The target is a bacterial HEPN domain-containing protein.

Target sequence: MEKIVAHWVERAEYDLETAKVMLDTARYLYVAYMCQQAVEKLLKAIIAQQGKENLPIHNLNRLAQVVGITDDMDAEQFNFLAELTPYCIEARYGDYKESLAEIINKEKAIEIYEMTQEIFKWLYRRIV

Starting binder sequence: QLSPREQVLRALQRHANFYLRFAEEADSDEVDDVREAGEDFSQFVSMLRDDGGDDDDAEFTDEEEALIQARKDAADDAFDRALQ

The two are predicted to dock like this:
């Protein structure tokens, strides 16, 4: 594994582990934030492995398009990445944070984390 | 058994330790921003631990959570620039 790819993968793994800690400590909004960060970094790891330059974007389906895996994704995966994308921004801002806290309860946070684990494994297969 | 607060602080410290290790291994001017961000993040985590005192169950305030996120974002940005 190239050094640059390994760094992206390690950061993605730390974000996913932090999402678990946030779930275990009942910080459900930050589960969503950390899950978005984990998937973004793993997609960027694959982009780096392809020899492409890093793109400073957070849109997960756009990153998946750059990787070239959108034809392999089903509708559930596509919709999940679309749902997950705004959490990197909306978790930061007070107006959106208060609204998201009402939506992302424990059951939703568990769902987000489990779906993230599944897509993380699916993406990880592309790391050599 | 770790408290919820300590579990979060340990997770944050692992991120800070990654940035510091990366900067140490690279040992070049291009990673100075990563080193500074990692040091700032590690010092911030230590401050949060000290501010909690003996109250391991203390929730982070909204201000503390915003600073945690801002410091992580700053370190990620510094790292991203170093990879370019």
């Amino acid at each position: 594994m190239e050094k640059i790819v390994a760094h992206w993968v390690e950061r993605a793994e730390y974000d996913l582990e932090t999402a678990k800690v946030m779930l275990d400590t009942a910080r459900y909004l930050y589960v969503a934030y950390m899950c978005q960060q984990a998937v973004e970094k793993l997609l960027k790891a694959i982009i780096a492995q392809q020899g492409k330059e890093n793109l400073p974007i957070h849109n997960l389906n756009r990153l998946a398009q750059v990787v070239g895996i959108t034809d392999d994704m089903d509708a559930e995966q596509f919709n999940f990445l679309a749902e997950l994308t705004p959490y990197c921004i909306e978790a930061r801002y007070g107006d959106y944070k208060e609204s998201l806290a009402e939506i992302i309860n424990k059951e939703k946070a568990i769902e987000i984390y489990e779906m993230t684990q599944e897509i993380f494994k699916w993406l990880y297969r592309r790391i050599v | 058994q770790l408290s919820p607060r300590e579990q979060v602080l340990r997770a944050l410290q692992r991120h800070a330790n990654f940035y510091l290790r990366f900067a140490e291994e690279a040992d070049s001017d291009e990673v100075d921003d990563v080193r500074e961000a990692g040091e700032d993040f590690s010092q911030f985590v230590s401050m949060l631990r000290d501010d909690g005192g003996d109250d391991d169950d203390a929730e982070f305030t909204d201000e503390e959570e915003a600073l945690i996120q801002a410091r992580k974002d700053a370190a990620d940005d510094a790292f991203d620039r170093a990879l370019q």

All structures and effects on binding described here come from computer prediction, not from laboratory measurement.

## Step 1: Val8

Q: Val8, on the binder's first helix, rests against the target's Met22 and Thr25. What happens with leucine in place of Val8?

A: Predicted affinity is lower, and the starting design remains the current lead. The model cannot place the variant reliably. Leucine is longer and branches farther from the backbone, a shape that may fit this spot poorly.

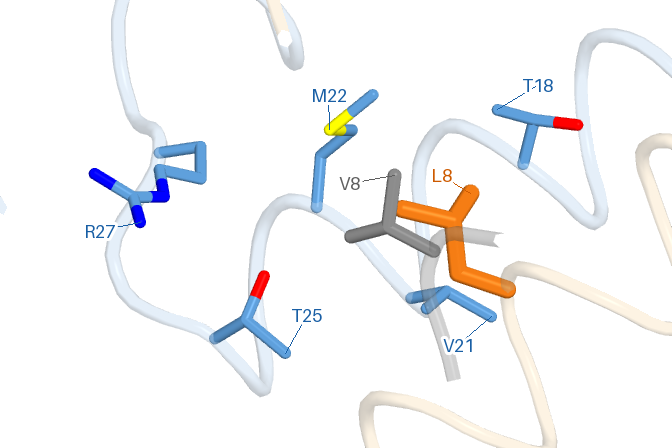
Leucine in place of Val8 near the target's Met22 and Thr25, with the old side chain gray, the new one orange and target residues blue. In every panel, a dashed line is a polar contact in that particular model; the description keeps to bonds found in a majority of the models.

## Step 2: Phe79

Q: On the binder's third helix, Phe79 lies against the target's His7 and Arg11. What does alanine in place of Phe79 do?

A: The variant is predicted to bind worse and is dropped. Its position on the target is uncertain, but a methyl group probably cannot cover the surface that the ring did.

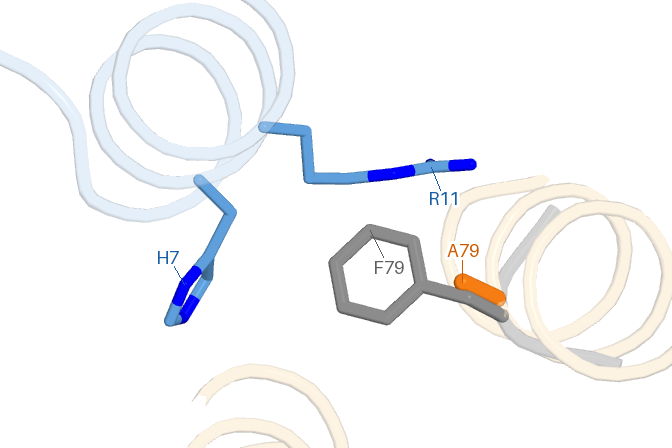
Alanine in place of Phe79, with the target's His7 and Arg11.

## Step 3: Lys72 and Phe79

Q: Binder Lys72, also on the third helix, forms a salt bridge with the target's Asp15, touches Met34 and sits near the like-charged Lys41. How does arginine in place of Lys72 fare, together with leucine in place of Phe79, the ring beside the target's His7 and Arg11?

A: The pair comes out behind in the prediction, with no dependable binding arrangement, and is not kept. Charge and hydrophobic character are preserved, so shape may matter, though neither mutation can be singled out.

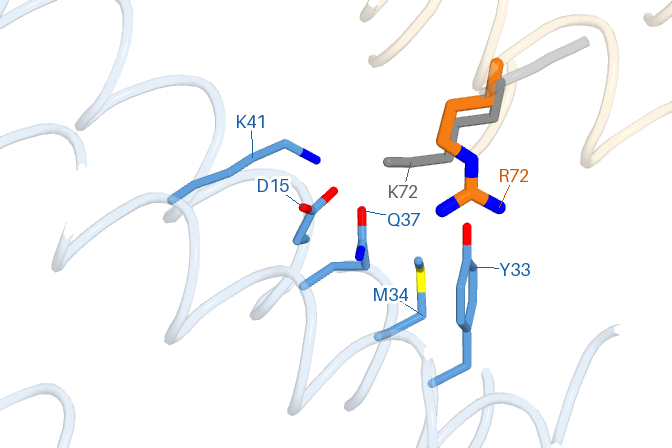
Arginine in place of Lys72, with the target's Asp15, Met34 and Lys41.

## Step 4: Phe22

Q: Phe22, on the binder's first helix, leans on the target's His7. What follows from glutamine in place of Phe22?

A: Predicted binding is weaker, so phenylalanine stays. The modelled complex is too uncertain to read, but a flexible amide is plausibly a poorer partner for histidine than an aromatic ring.

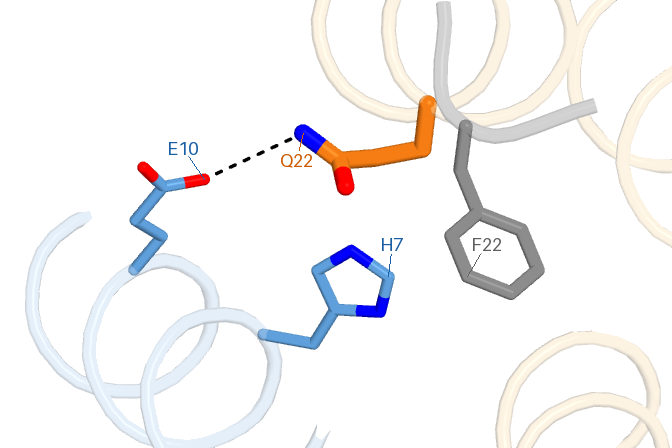
Glutamine in place of Phe22, with the target's His7 and Glu10.

## Step 5: Gln7 and Ala11

Q: On the binder's first helix, Gln7 touches the target's Thr25, while Ala11 meets Thr18 and Val21. What is the effect of arginine in place of both Gln7 and Ala11?

A: Predicted affinity is lower, and both mutations are discarded. No clear docking position emerges. A long side chain may not fit where alanine sat, although the mutation at position 7 could also be responsible.

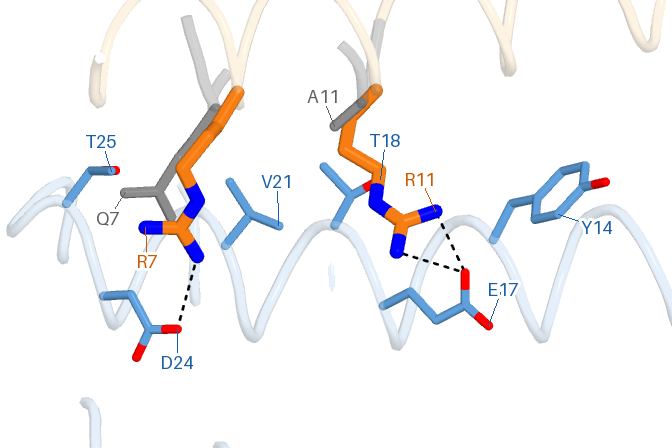
Arginines in place of Gln7 and Ala11, near the target's Thr18, Val21 and Thr25.

## Step 6: Gln7 and Ala11

Q: At the same binder positions, facing the target's Thr25, Thr18 and Val21, what about glutamate in place of Gln7 and isoleucine in place of Ala11?

A: This pair is predicted to bind worse and is set aside, again without a trustworthy placement. Both pairs enlarge residue 11, which suggests limited room there, but both also put a charge at position 7.

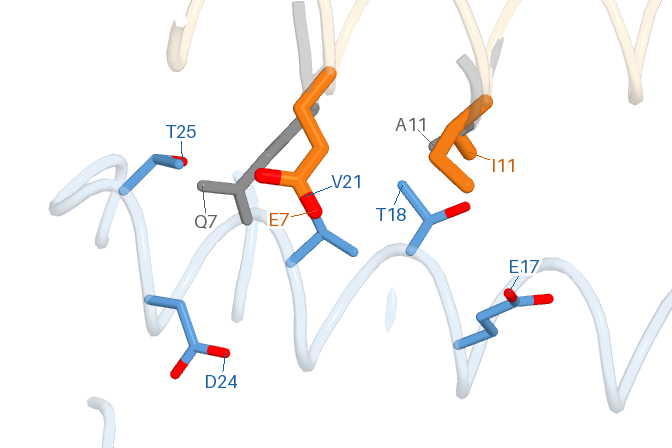
Glutamate in place of Gln7 and isoleucine in place of Ala11, near the target's Thr18, Val21 and Thr25.

## Step 7: Asp73

Q: Asp73, on the binder's third helix, makes a hydrogen bond to the target's Tyr33 and a salt bridge to Arg92. What does glutamine in place of Asp73 bring?

A: Predicted binding is stronger, and this variant becomes the current lead. Gln73 keeps the bond to Tyr33 and lies against Arg92 without a salt bridge, while binder Gln69 gains contact with the target's Tyr30. The longer side chain probably spans this gap more comfortably.

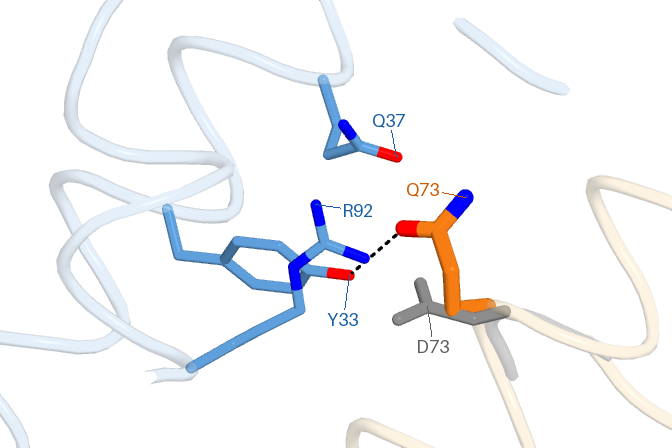
Glutamine in place of Asp73, with the target's Tyr33 and Arg92.

## Step 8: His15 and Phe22

Q: On the binder's first helix, His15 touches the target's Tyr14 and Asp15 and hydrogen-bonds to Thr18, while Phe22 meets the target's His7. How do phenylalanine in place of His15 and methionine in place of Phe22 perform?

A: They come out behind in the prediction and are not carried forward. Both new residues touch the same neighbors, but Phe15 cannot make the bond to Thr18. Binder Glu65 now bonds to the target's Tyr30 through backbone instead. The missing bond at 15 or the missing ring at 22 could explain the result.

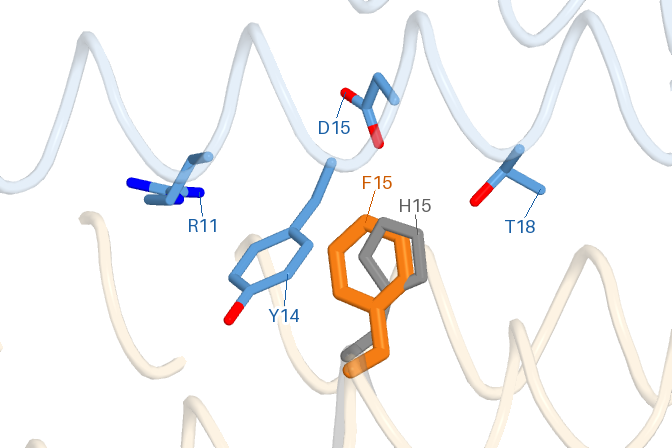
Phenylalanine in place of His15, with the target's Tyr14, Asp15 and Thr18.

## Step 9: Asp76 and Asp80

Q: On the binder's third helix, Asp76 forms salt bridges with the target's Arg11 and Lys41, and Asp80 pairs with Arg11. What happens with glutamine in place of Asp76 and tyrosine in place of Asp80?

A: Predicted affinity is lower, and the aspartates stay. The model finds no convincing arrangement. Removing negative charge opposite a basic patch is a likely cause, though tyrosine's bulk may contribute.

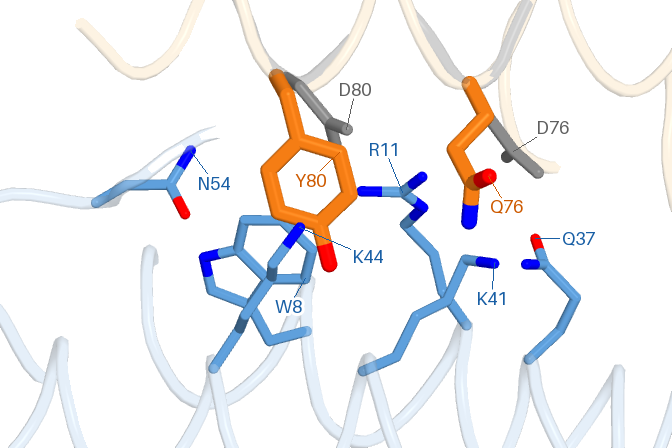
Glutamine in place of Asp76 and tyrosine in place of Asp80, overlaid on the earlier design's pose near the target's Arg11, Lys41 and Lys44.

## Step 10: Phe22

Q: What does serine in place of Phe22, the binder's ring against the target's His7, do?

A: The variant is predicted to bind worse, leaving the current lead unchanged. Ser22 hardly reaches His7. Binder Arg14 picks up contact with the target's Tyr14, and binder Glu25 gains a backbone hydrogen bond to the target's Lys3, but these apparently do not make up for the ring.

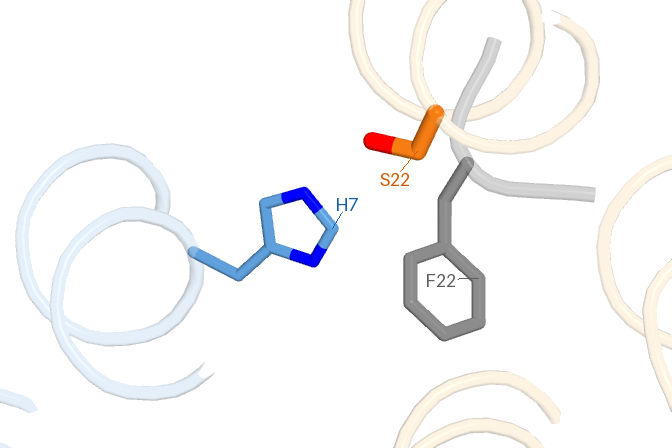
Serine in place of Phe22, with the target's His7.

## Step 11: Phe79

Q: Binder Phe79 covers the target's His7 and Arg11. What is the result of arginine in place of Phe79?

A: Predicted binding is much weaker, and the mutation is rejected. The binder's placement is unreliable. Losing the ring probably hurts, and a positive charge beside Arg11 may add repulsion.

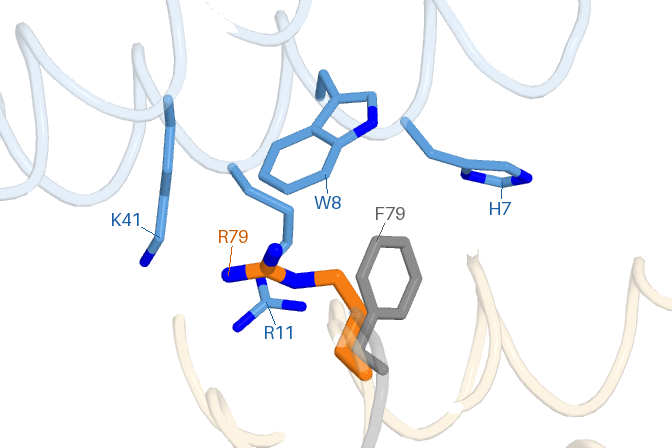
Arginine in place of Phe79, with the target's His7, Trp8 and Arg11.

## Step 12: Gln7

Q: Binder Gln7 reaches the target's Thr25. How does threonine in place of Gln7 compare?

A: It comes out behind in the prediction, so glutamine is retained. Thr7 touches the target's Val21 instead, binder Val8 shifts from Met22 to Val21, and binder Glu65 loses its hydrogen bond to the target's Tyr30. The shorter, branched residue may alter how the first helix sits.

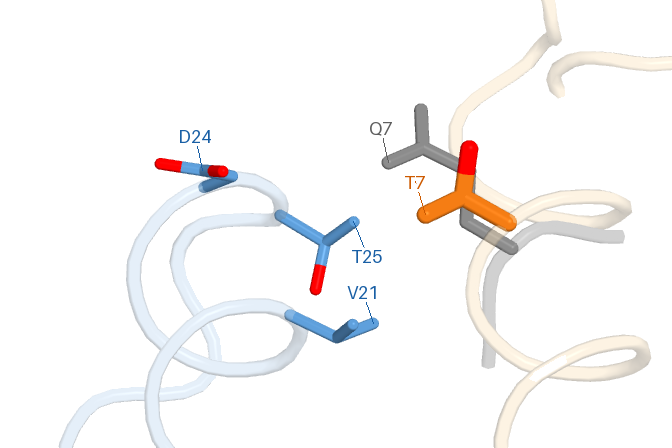
Threonine in place of Gln7, with the target's Val21 and Thr25.

## Step 13: Val8 and His15

Q: In the current lead, Val8 touches the target's Met22, Thr25 and Arg27, while His15 meets the target's Tyr14 and Asp15 and bonds to Thr18. What comes of isoleucine in place of Val8 with asparagine in place of His15?

A: Predicted affinity is much higher, and this becomes the current lead. Ile8 rests on Thr25, and Asn15 hydrogen-bonds to both Thr18 and Arg11 of the target. Binder Tyr19 now touches and bonds to Arg11 as well, while binder Asp80 loses its salt bridge there and binder Phe60 leaves the target's Arg27.

The compact amide may allow a better hydrogen-bond network around Arg11, and isoleucine, unlike leucine, keeps valine's branch next to the backbone. Neither mutation is tested alone, so the credit belongs to the pair.

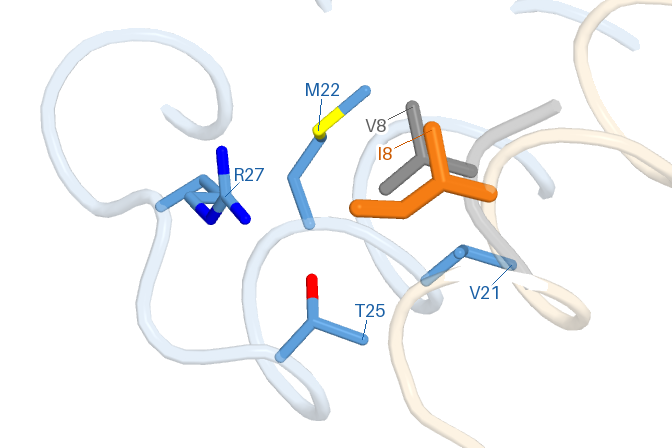
Isoleucine in place of Val8, with the target's Met22, Thr25 and Arg27.

## Step 14: Ala66

Q: Ala66, on the binder's third helix, only grazes the target's Lys97. What does glutamine in place of Ala66 do?

A: Predicted binding is about the same, and alanine stays. Gln66 makes just as little contact, suggesting that this position lies at the fringe of the interface.

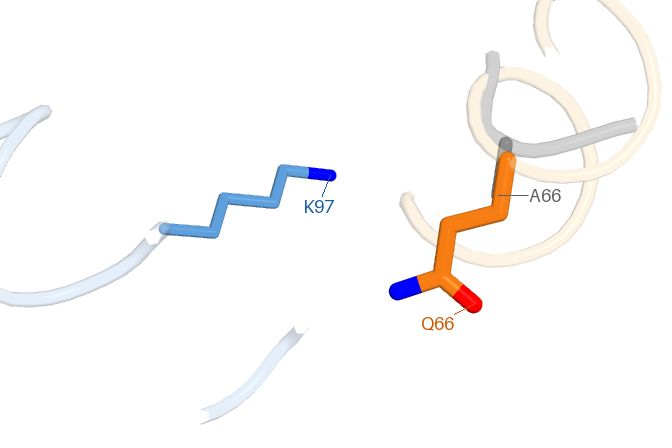
Glutamine in place of Ala66, with the target's Lys97.

## Step 15: Gln73

Q: Binder Gln73 bonds to the target's Tyr33 and lies along Arg92. What happens with glutamate in place of Gln73?

A: The two come out roughly level in the prediction, and glutamine is kept. Glu73 gains a salt bridge to Arg92 but loses the bond to Tyr33, and binder Tyr19 loses its bond to the target's Arg11. These changes may cancel. Since both residues are longer than aspartate, the gain in step 7 probably reflects reach more than charge.

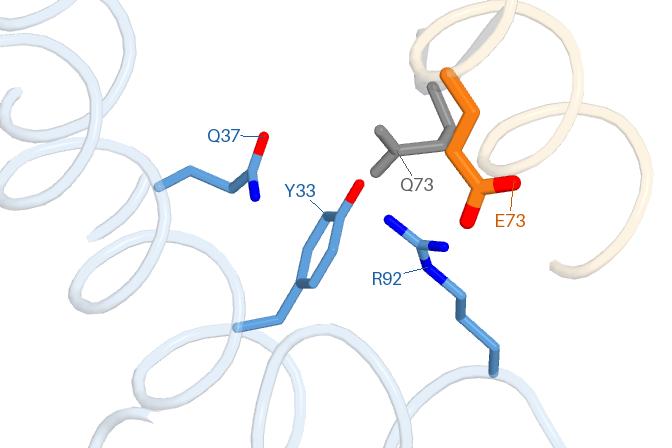
Glutamate in place of Gln73, with the target's Tyr33 and Arg92.

## Step 16: Arg14 and Ala66

Q: Arg14, on the binder's first helix, touches the target's Tyr14 and forms a salt bridge with Glu17, while binder Ala66 skims the target's Lys97. How do tyrosine in place of Arg14 and arginine in place of Ala66 fare?

A: Predicted affinity is essentially unchanged, and the current lead stands. The binder's new tyrosine touches the target's Tyr14 but gives up the salt bridge, and Arg66 finds no lasting partner. New links from binder Glu65 to the target's Lys97 and from binder Gln73 to Arg92 may offset the loss.

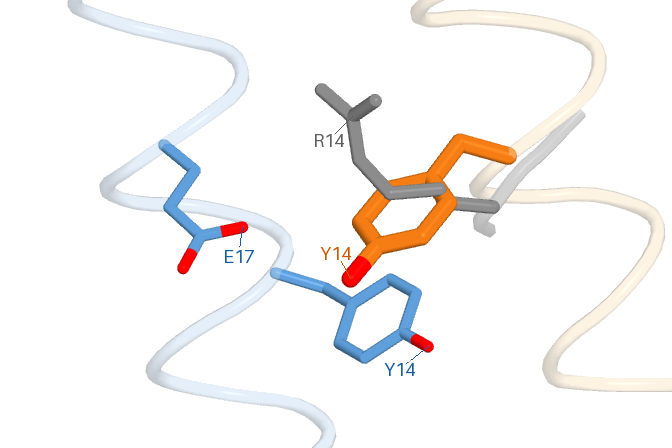
Tyrosine in place of Arg14, with the target's Tyr14 and Glu17.

## Step 17: Phe79

Q: Binder Phe79 now sits against the target's His7, Trp8 and Arg11. What does glutamate in place of Phe79 bring?

A: The variant is predicted to bind much worse and is dropped. It has no well-defined place on the target. Glutamate could in principle pair with Arg11, but with either charge faring so poorly, this site appears to need a broad nonpolar face.

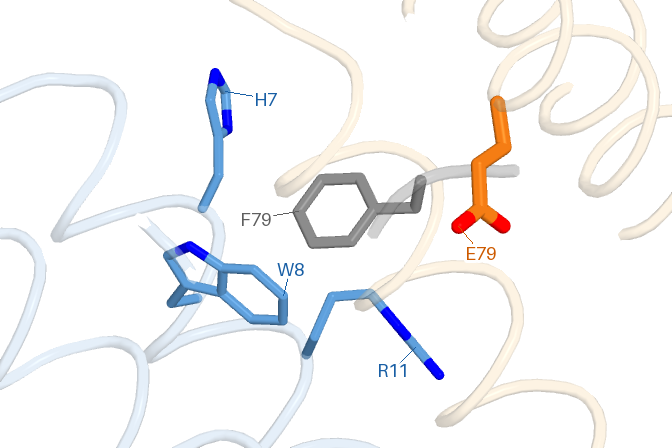
Glutamate in place of Phe79, overlaid on the earlier design's pose near the target's His7, Trp8 and Arg11.

## Step 18: Phe18

Q: Phe18, on the binder's first helix, nestles among the target's His7, Glu10, Arg11 and Tyr14. What is the effect of tryptophan in place of Phe18?

A: It comes out ahead in the prediction and becomes the current lead. Trp18 keeps those neighbors and adds a hydrogen bond to Glu10, while binder Arg21 loses its salt bridge to that residue. The larger ring, with an NH group to donate, probably suits this partly polar site better.

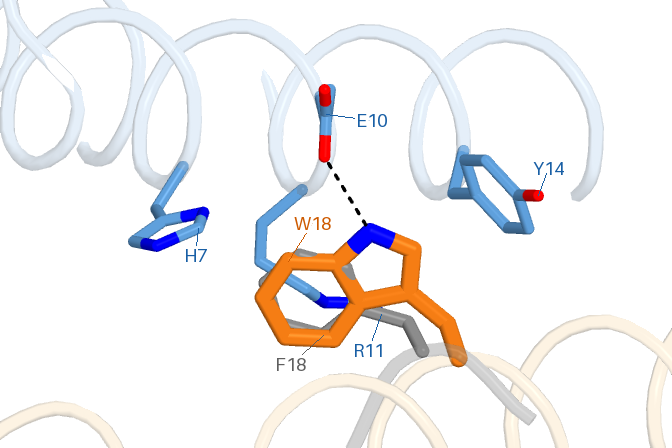
Tryptophan in place of Phe18, with the target's His7, Glu10, Arg11 and Tyr14.

## What the predictions favor

The best design overall carries Ile8, Asn15, Trp18 and Gln73. Its modelled interface is confident, and it is predicted to bind much better than the starting design.

Final binder sequence: QLSPREQILRALQRNANWYLRFAEEADSDEVDDVREAGEDFSQFVSMLRDDGGDDDDAEFTDEEEALIQARKQAADDAFDRALQ

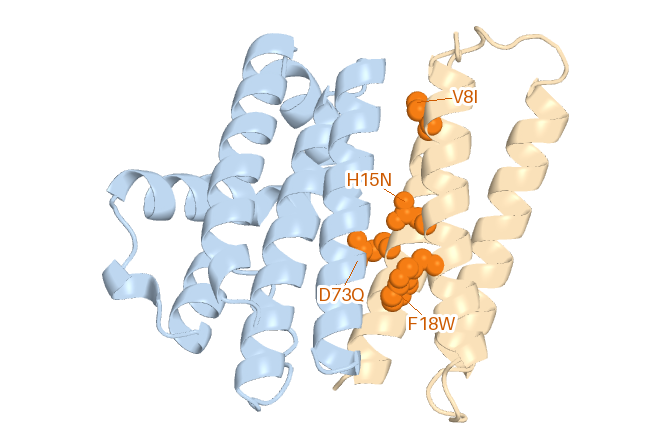
The whole final complex, with the target pale blue, the binder pale orange and side chains that differ from the start as orange spheres.

The binder's first and third helices carry the interface. The predictions favor aromatic rings around the target's His7 and Arg11: tryptophan at binder position 18 and phenylalanine at 22 and 79. They also favor hydrogen-bonding residues, with Asn15 and Tyr19 reaching the target's Arg11 and Thr18 between them, and glutamine or glutamate at 73 beside the target's Arg92.

Near the target's Val21 and Thr25, the preferred binder residues are Gln7, Ala11 and Ile8, the last tested only alongside Asn15. Binder Lys72 pairs with the target's Asp15, and binder Asp76 and Asp80 face the target's Arg11, Lys41 and Lys44, though these positions are tested only in paired mutations. Position 66 appears tolerant.

The predictions argue most strongly against a charge at binder position 79. They also disfavor removing the ring at 22 or 79, leucine at 8, threonine at 7 and, less certainly, enlarging residue 11 or removing the acidic pair at 76 and 80.